# Reading a nanobody's interface with a Streptomyces anti-sigma factor antagonist

The target, an anti-sigma factor antagonist from Streptomyces: MKSFTVTVEQQPGLTLITVAGELDLQTLPAVEDATVVVPLGGKVLHVELSGVPFMDSSGLNLLLRLRRRMRQEAGHLVVSGLQEQPAGLLRLTGTYELLTAADSVGVTSPVGRRSPSRV

The starting binder, a nanobody: QVQLAETGGGLVQPGGARTLSCAASESISSFQVMGWYRQAPGKPRELVAEIFKLLNAFYGDSLKGRFTISRDNAANTVNLQMNNLAPEDTALYYCNALKLVSGLLRDYWGQGTQVTVSS

The predicted pose of the binder on its target:
């Protein structure tokens, strides 16, 4: 049986979830449980995947669900440490930049058509 | 400078239908994701729907299949078809787009278009 681990570290404004092992339909519930048990009330959810050599579409869908949850809570999801295969999946699906780029203080339309600056 | 313009709002009777359109000042293919949010008075902003270049659309949980988001590349718009509208759908509806600019994701927002469902 291959080992799979999820660790959670919380700081003001940041929750870091570190995943190691293959992220697929069998192991995905461990990550989901971590996000349910730990309040995601900070501004940033950081999912660190440097220990993940393989990820399938269920893993990608989890990351997209977490992104949607963070955006609805006025926060931001950051994914880091993508190995070759998971990075390839994200590029193939067109989600790489969406999940890995840092959020910025954006240029907005007339409700905020200016480029408001904030930390 | 990206500009987003919503059209299609207005007064509608319960059970009615309405299509919102979001026109962009540049090709909609340049955005990583486009979507619709809504905000009723005194409530937090809510994700309604979003559509990616290469993935299926995602919808907020409260919509129960009544709303459909689509791209119209010929018109350069992203559209939200809303069916079976109810008073709880009354809100200011905003178009949103995410664009990768110099390695950072930037949000762009429209001014919003009001949808009012009256009895």

The target site is mostly helical, with an arginine cluster (R67, R68, R71), hydrophobic L64 and L98, a stretch from R91 to T95, and a loop from A101 to S104. Numbering is sequential along each chain, not an antibody scheme. All structures and binding outcomes here are computed, not measured.

## CDR2 and CDR3 across the site

Following F58E+L105T, how does the binder compare with the starting design? It is predicted to bind worse. Originally, F58 in CDR2 rests against target L64 and R68, and L105 in CDR3 against target L98 and A101. The variant cannot be placed reliably, so lost hydrophobic packing is only a plausible explanation.

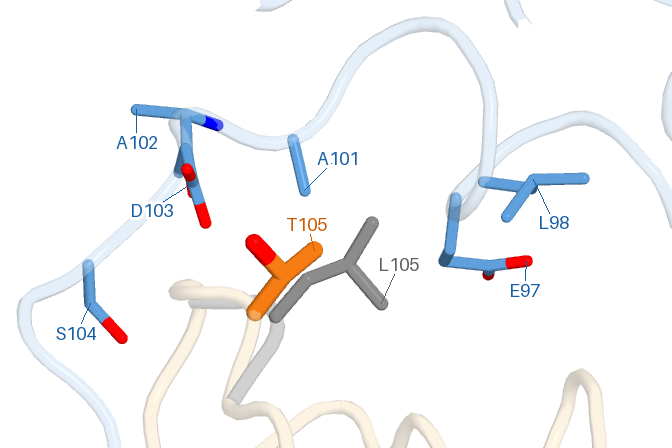
L105T is laid onto the earlier pose, with the old side chain gray, the new one orange, and target E97, L98 and A101 to S104 blue. Throughout, dashed lines are the polar contacts of just the one model drawn; the discussion ignores those that don't recur across predictions.

Suppose L55R+L104A were present. Would the binder be poorer? Yes, the prediction is weaker binding. Binder L55 lies against target T93 and T95, and binder L104 against target A102. The new pose is uncertain, but adding a charge at one leucine and shortening the other may disturb that packing.

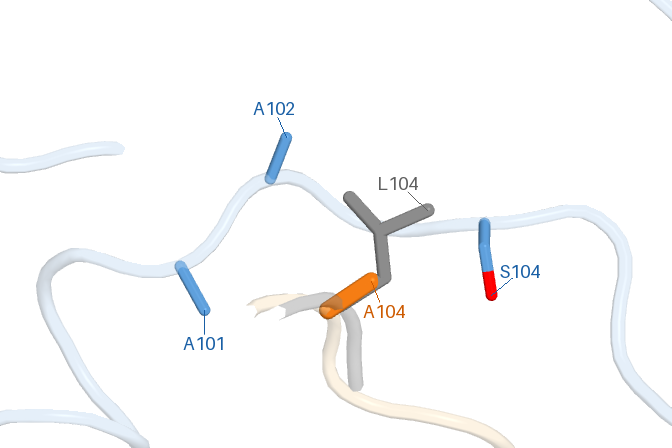
L104A is overlaid on the earlier pose beside target A101, A102 and S104.

Would L54F+L98E make the binder better? Probably, yes: the predicted gain is large, and this becomes the best design so far. In CDR2, F54 keeps the leucine's contacts with target T93 and G94. In CDR3, E98 trades packing against target R71 for salt bridges to R67 and R71, and also touches target L98.

The pose shifts, binder V33 meets target L98, and binder E50 loses its bridge to target R67. The broader ring, the complementary charge or both could be responsible.

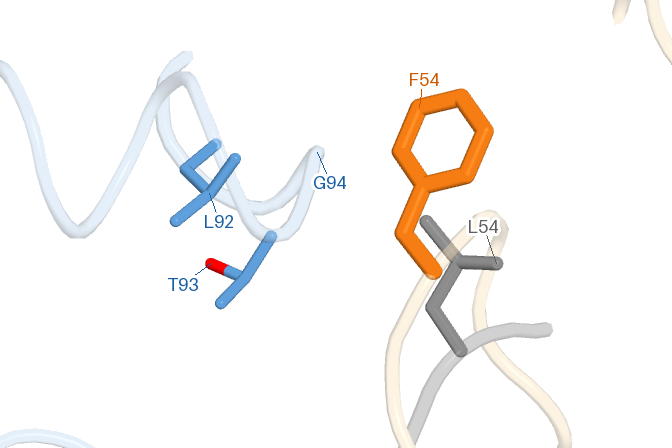
L54F is shown with target L92, T93 and G94.

With L104I, how does the binder compare with the best design so far? Predicted binding is comparable, and leucine stays. Leucine here touches target A102 and S104, isoleucine only S104, suggesting some tolerance in this CDR3 contact.

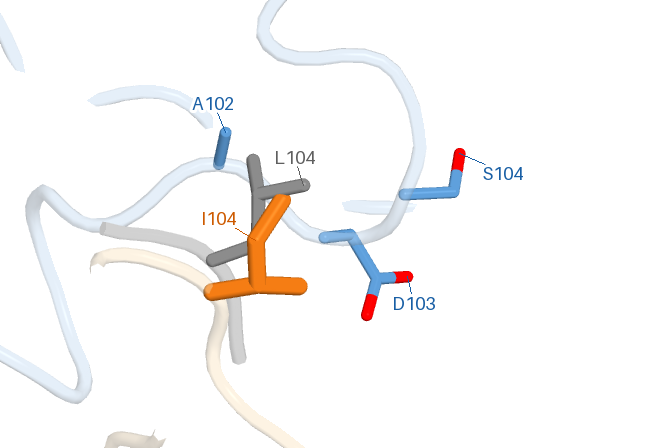
L104I appears beside target A102, D103 and S104.

Suppose F58W were present. Would binding suffer? No, it is predicted to improve, and W58 is carried forward. Both rings lie against target R68, and binder E98 gains packing against target R71. The larger indole may offer the arginine a better surface.

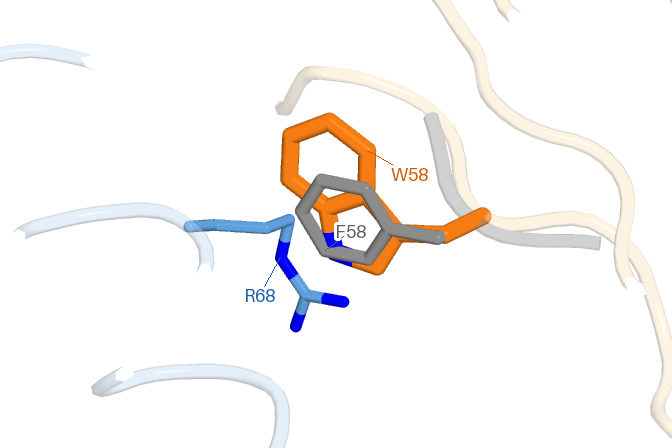
F58W is shown with target R68.

Would F54W+D107G improve the binder? Probably not; it is predicted to bind worse. W54 retains the contacts with target T93 and G94, but glycine removes the salt bridge from CDR3's D107 to target R71, and binder E98 stops packing against that arginine. The lost bridge is a likely cause, though the substitutions are not separated.

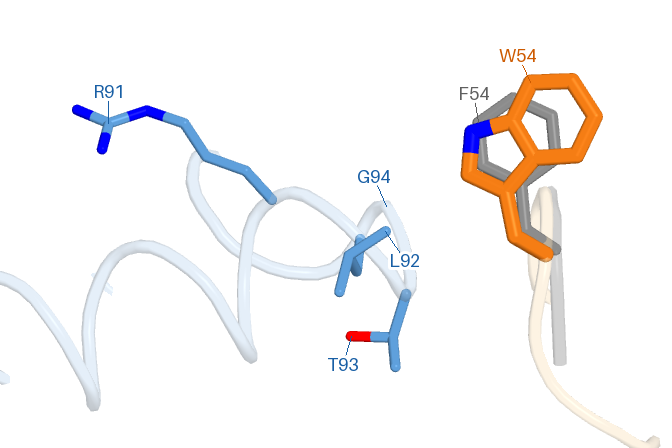
F54W appears with target R91, L92, T93 and G94.

Following V33H+G103I, how does the binder fare? It is predicted to bind far worse. Position 33 in CDR1 still meets target L98, position 103 in CDR3 still grazes target A101 and A102, and binder F54 even gains a backbone hydrogen bond to target T93. These contacts do not explain the drop.

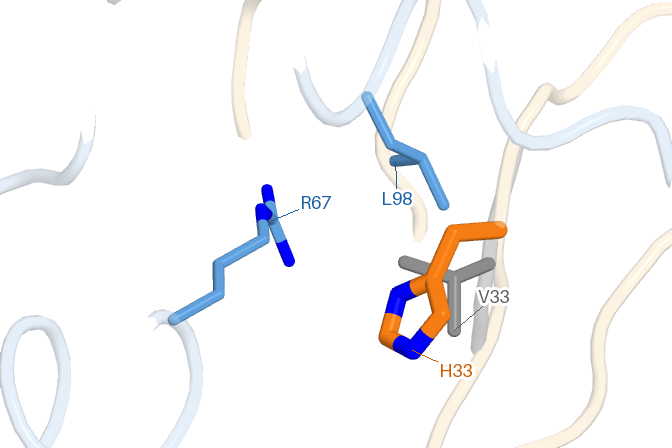
V33H is shown with target R67 and L98.

## Facing the target's threonines and arginines

Suppose L55G+L104I were present. Would the binder be poorer? No, it is predicted to be about as good, though the pair is not kept. Glycine gives up CDR2 contacts with target T93 and T95, while neighboring F54 reaches target L92, perhaps compensating. Binder position 104 exchanges packing against target A102 for a faint contact with D103.

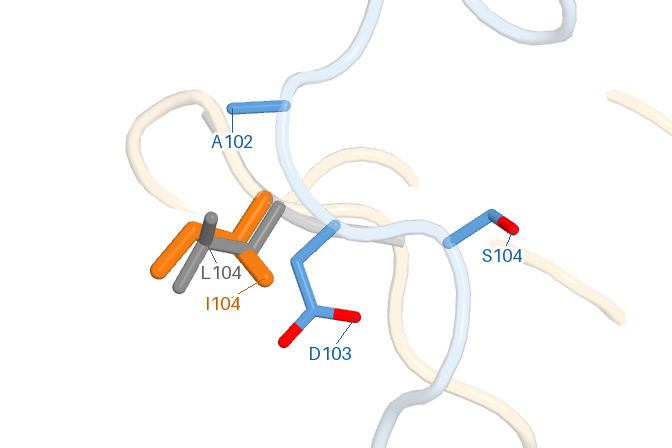
L104I is drawn with target A102, D103 and S104.

Would L55G+E98V make the binder better? Probably, yes: predicted binding improves, and both are carried forward. G55 again leaves the target threonines as binder F54 reaches target L92. V98 gives up the glutamate's salt bridges and only brushes target R67, R71 and L98, but the pose shifts and binder E50 regains target R67.

The previous variant also carries L55G, which points toward valine or the combination. A charge at binder position 98 may be dispensable when E50 and D107 pair with those arginines.

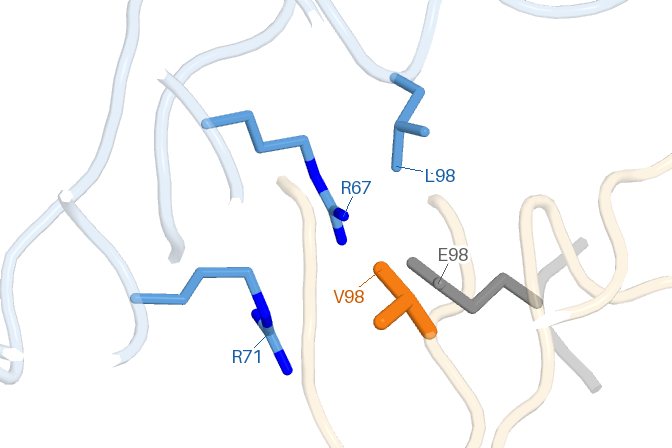
E98V appears among target R67, R71 and L98.

After N96G+V98S, how does binding compare with the best design so far? It is predicted to be far worse. Both CDR3 positions lose their light contact with target R71. In the shifted pose, binder F52 gains target T95, but binder R45, E50 and F54 lose their respective links to target Q72, R67 and L92. The smaller side chains may no longer support the surrounding interface.

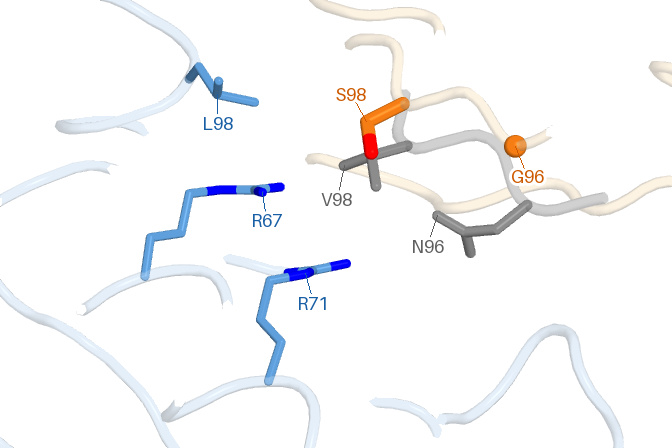
V98S+N96G is shown with target R67, R71 and L98.

## CDR2's aromatic side chains

Suppose F52P were present. Would the binder be poorer? Yes, far poorer in the prediction. F52 lies against target L64 and L98, whereas proline makes no lasting contact, and binder F54 also loses target L92 and T93. Proline probably removes important hydrophobic cover and may distort the loop.

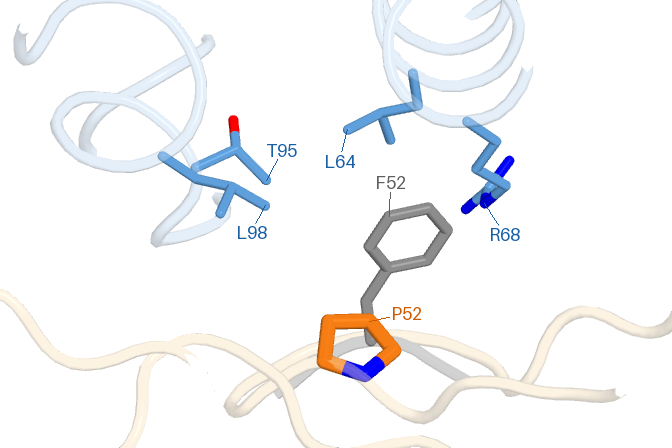
F52P appears with target L64, R68, T95 and L98.

Would W58M help? Probably not; modelled binding is worse. Methionine adds target L64 and R65 to the existing R68 contact. As the pose shifts, target R68 loses its salt bridge to binder E50 but gains one to binder D61, plus a hydrogen bond to the binder's Y59 backbone. A broad ring seems to suit this arginine better than a flexible chain, despite the added contacts.

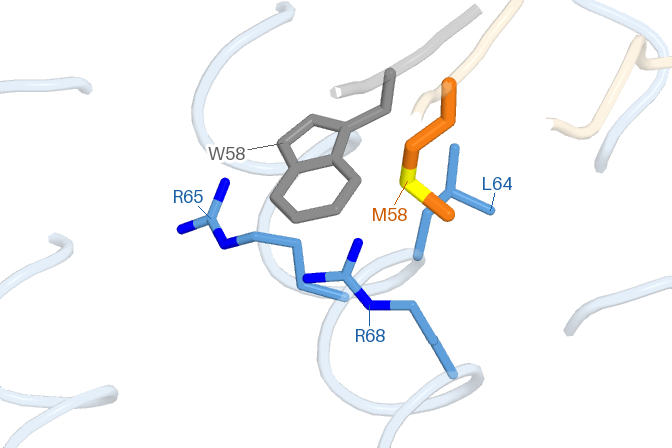
W58M is shown with target L64, R65 and R68.

## The CDR2 tip and the far side of CDR3

Following K53Y+R106L, how does the binder compare? It is predicted to bind far worse. Beforehand, K53 in CDR2 only skims target G94, and R106 in CDR3 only skims target S104. Two positive charges give way to more hydrophobic groups, but without a dependable pose the contacts offer no explanation.

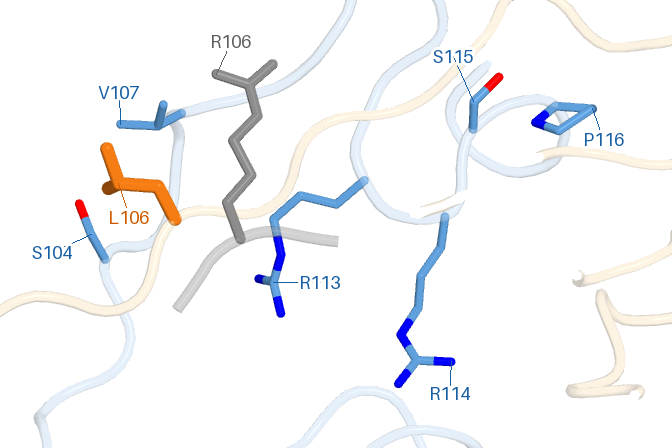
R106L appears with target S104, V107 and R113 to P116.

Suppose L104V+D107K were present. Would binding weaken? Yes, the predicted loss is large. Binder L104 normally touches target A102 and S104, while binder D107 pairs with target R71. The variant has no trustworthy pose, but lysine could plausibly turn that attraction into repulsion.

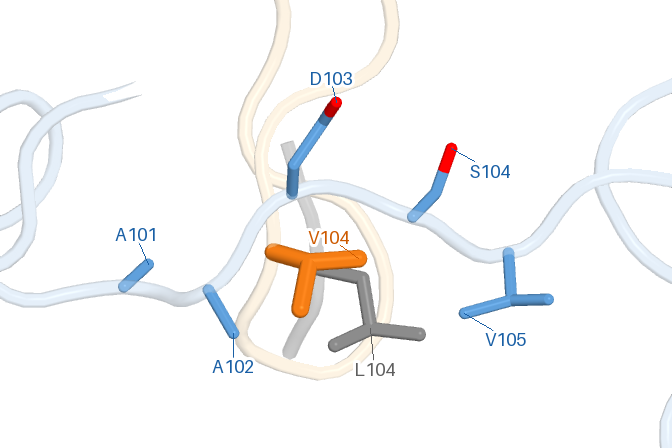
L104V is laid onto the earlier pose beside target A101 to V105.

Would F54T+L104K make the binder better? Probably not; predicted binding is worse. Of the phenylalanine's target partners L92, T93 and G94, threonine keeps only T93, and K104 keeps target S104 but loses A102. The pose shifts, and framework R45 loses its hydrogen bond to target Q72. Reduced nonpolar packing at either position could be responsible.

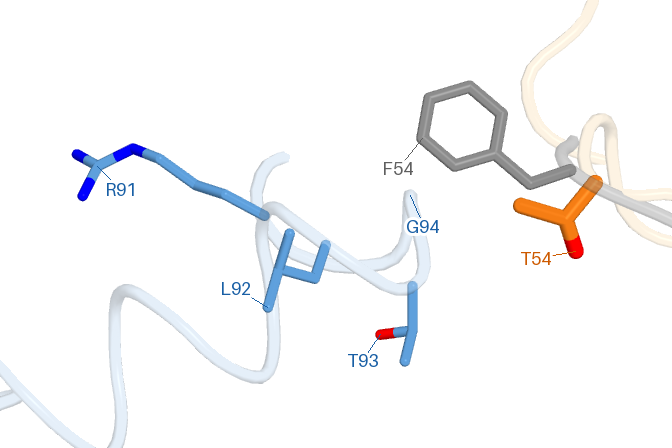
F54T is shown with target R91, L92, T93 and G94.

With N56S+G103K, how does the binder fare? It is predicted to bind comparably, and neither substitution is kept. Although the pose shifts, position 56 in CDR2 still makes no persistent contact, and position 103 in CDR3 still only grazes target A101 and A102. Such peripheral positions may accommodate polar side chains easily.

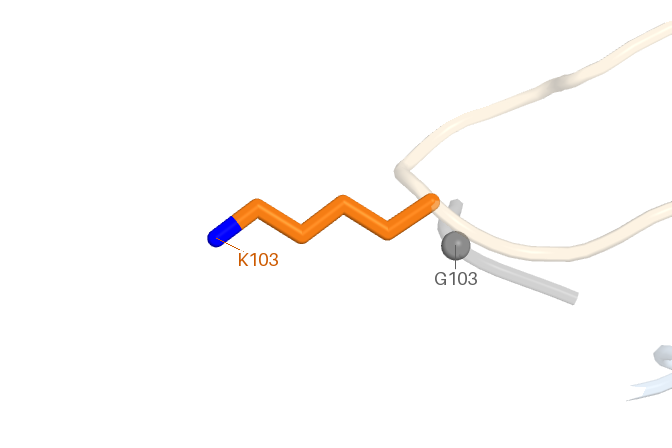
G103K is shown with no target residue near enough to draw.

Suppose F54D+Y108N were present. Would the binder be poorer? Yes, it is predicted to be much poorer. The pose shifts and D54 keeps target T93 but loses L92 and G94, so a small charged group seems ill suited here. Position 108 in CDR3 has no stable target contact before or after, though it could affect the loop's shape.

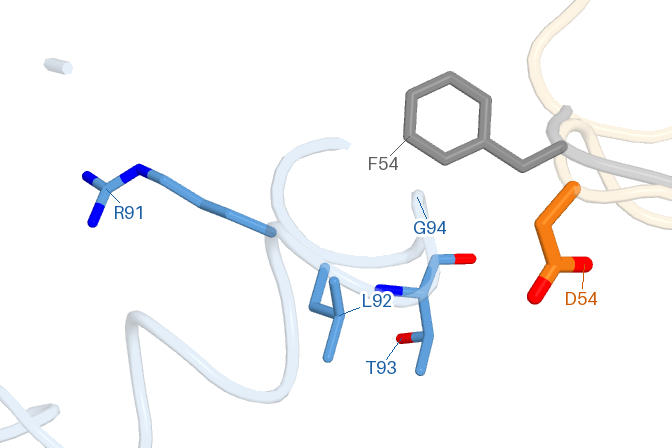
F54D appears beside target R91, L92, T93 and G94.

Would L104I+D107Y improve the binder? Probably not; predicted binding is far worse. I104 trades target A102 for D103, and Y107 rests against target R71 and D103 without the aspartate's salt bridge. The pose shifts, and binder R45 loses its hydrogen bond to target Q72. Since L104I alone changes little in an earlier design, the lost charge is the likelier cause.

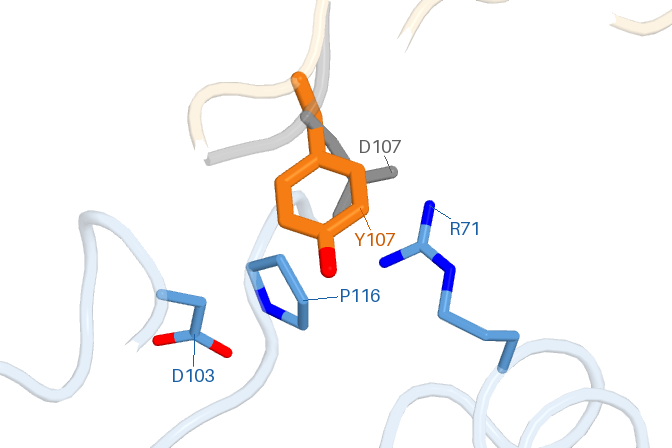
D107Y is shown with target R71, D103 and P116.

## The whole interface

The best design overall carries L54F+L55G+F58W+L98V and is predicted to bind far better than the start.

Its sequence: QVQLAETGGGLVQPGGARTLSCAASESISSFQVMGWYRQAPGKPRELVAEIFKFGNAWYGDSLKGRFTISRDNAANTVNLQMNNLAPEDTALYYCNAVKLVSGLLRDYWGQGTQVTVSS

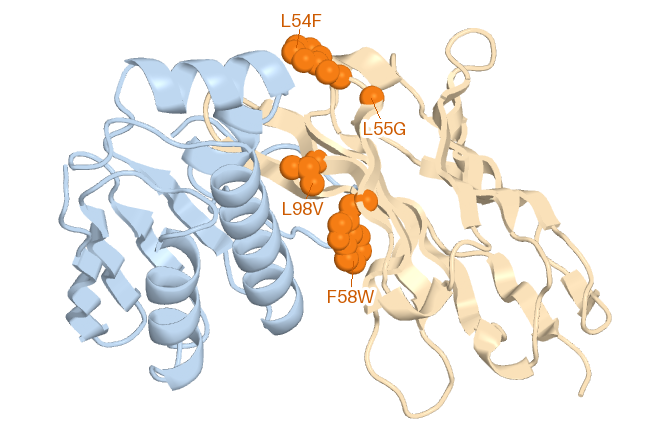
The final complex shows the target in pale blue, the binder in pale orange, and side chains that differ from the start as orange spheres.

What does this target want from a binder? The predictions favor an aromatic CDR2, with F52 against target L64 and L98, F54 along target L92 to G94, and W58 against target R68. They also favor acidic partners for the arginines: binder E50 for target R67 and R68, and binder D107 for target R71, even with target D103 nearby. In the best design, binder V33 and L105 also cover target L98, and L105's backbone hydrogen-bonds to target A102 and S104.

In the binder, valine at 98 is favored alongside glycine at 55, and position 104 accepts leucine or isoleucine. The predictions disfavor proline at 52 and methionine at 58. Less certainly, because the evidence comes from paired substitutions, they argue against small polar residues at 54, shrinking 96 and 98 together, and removing the negative charge at 107.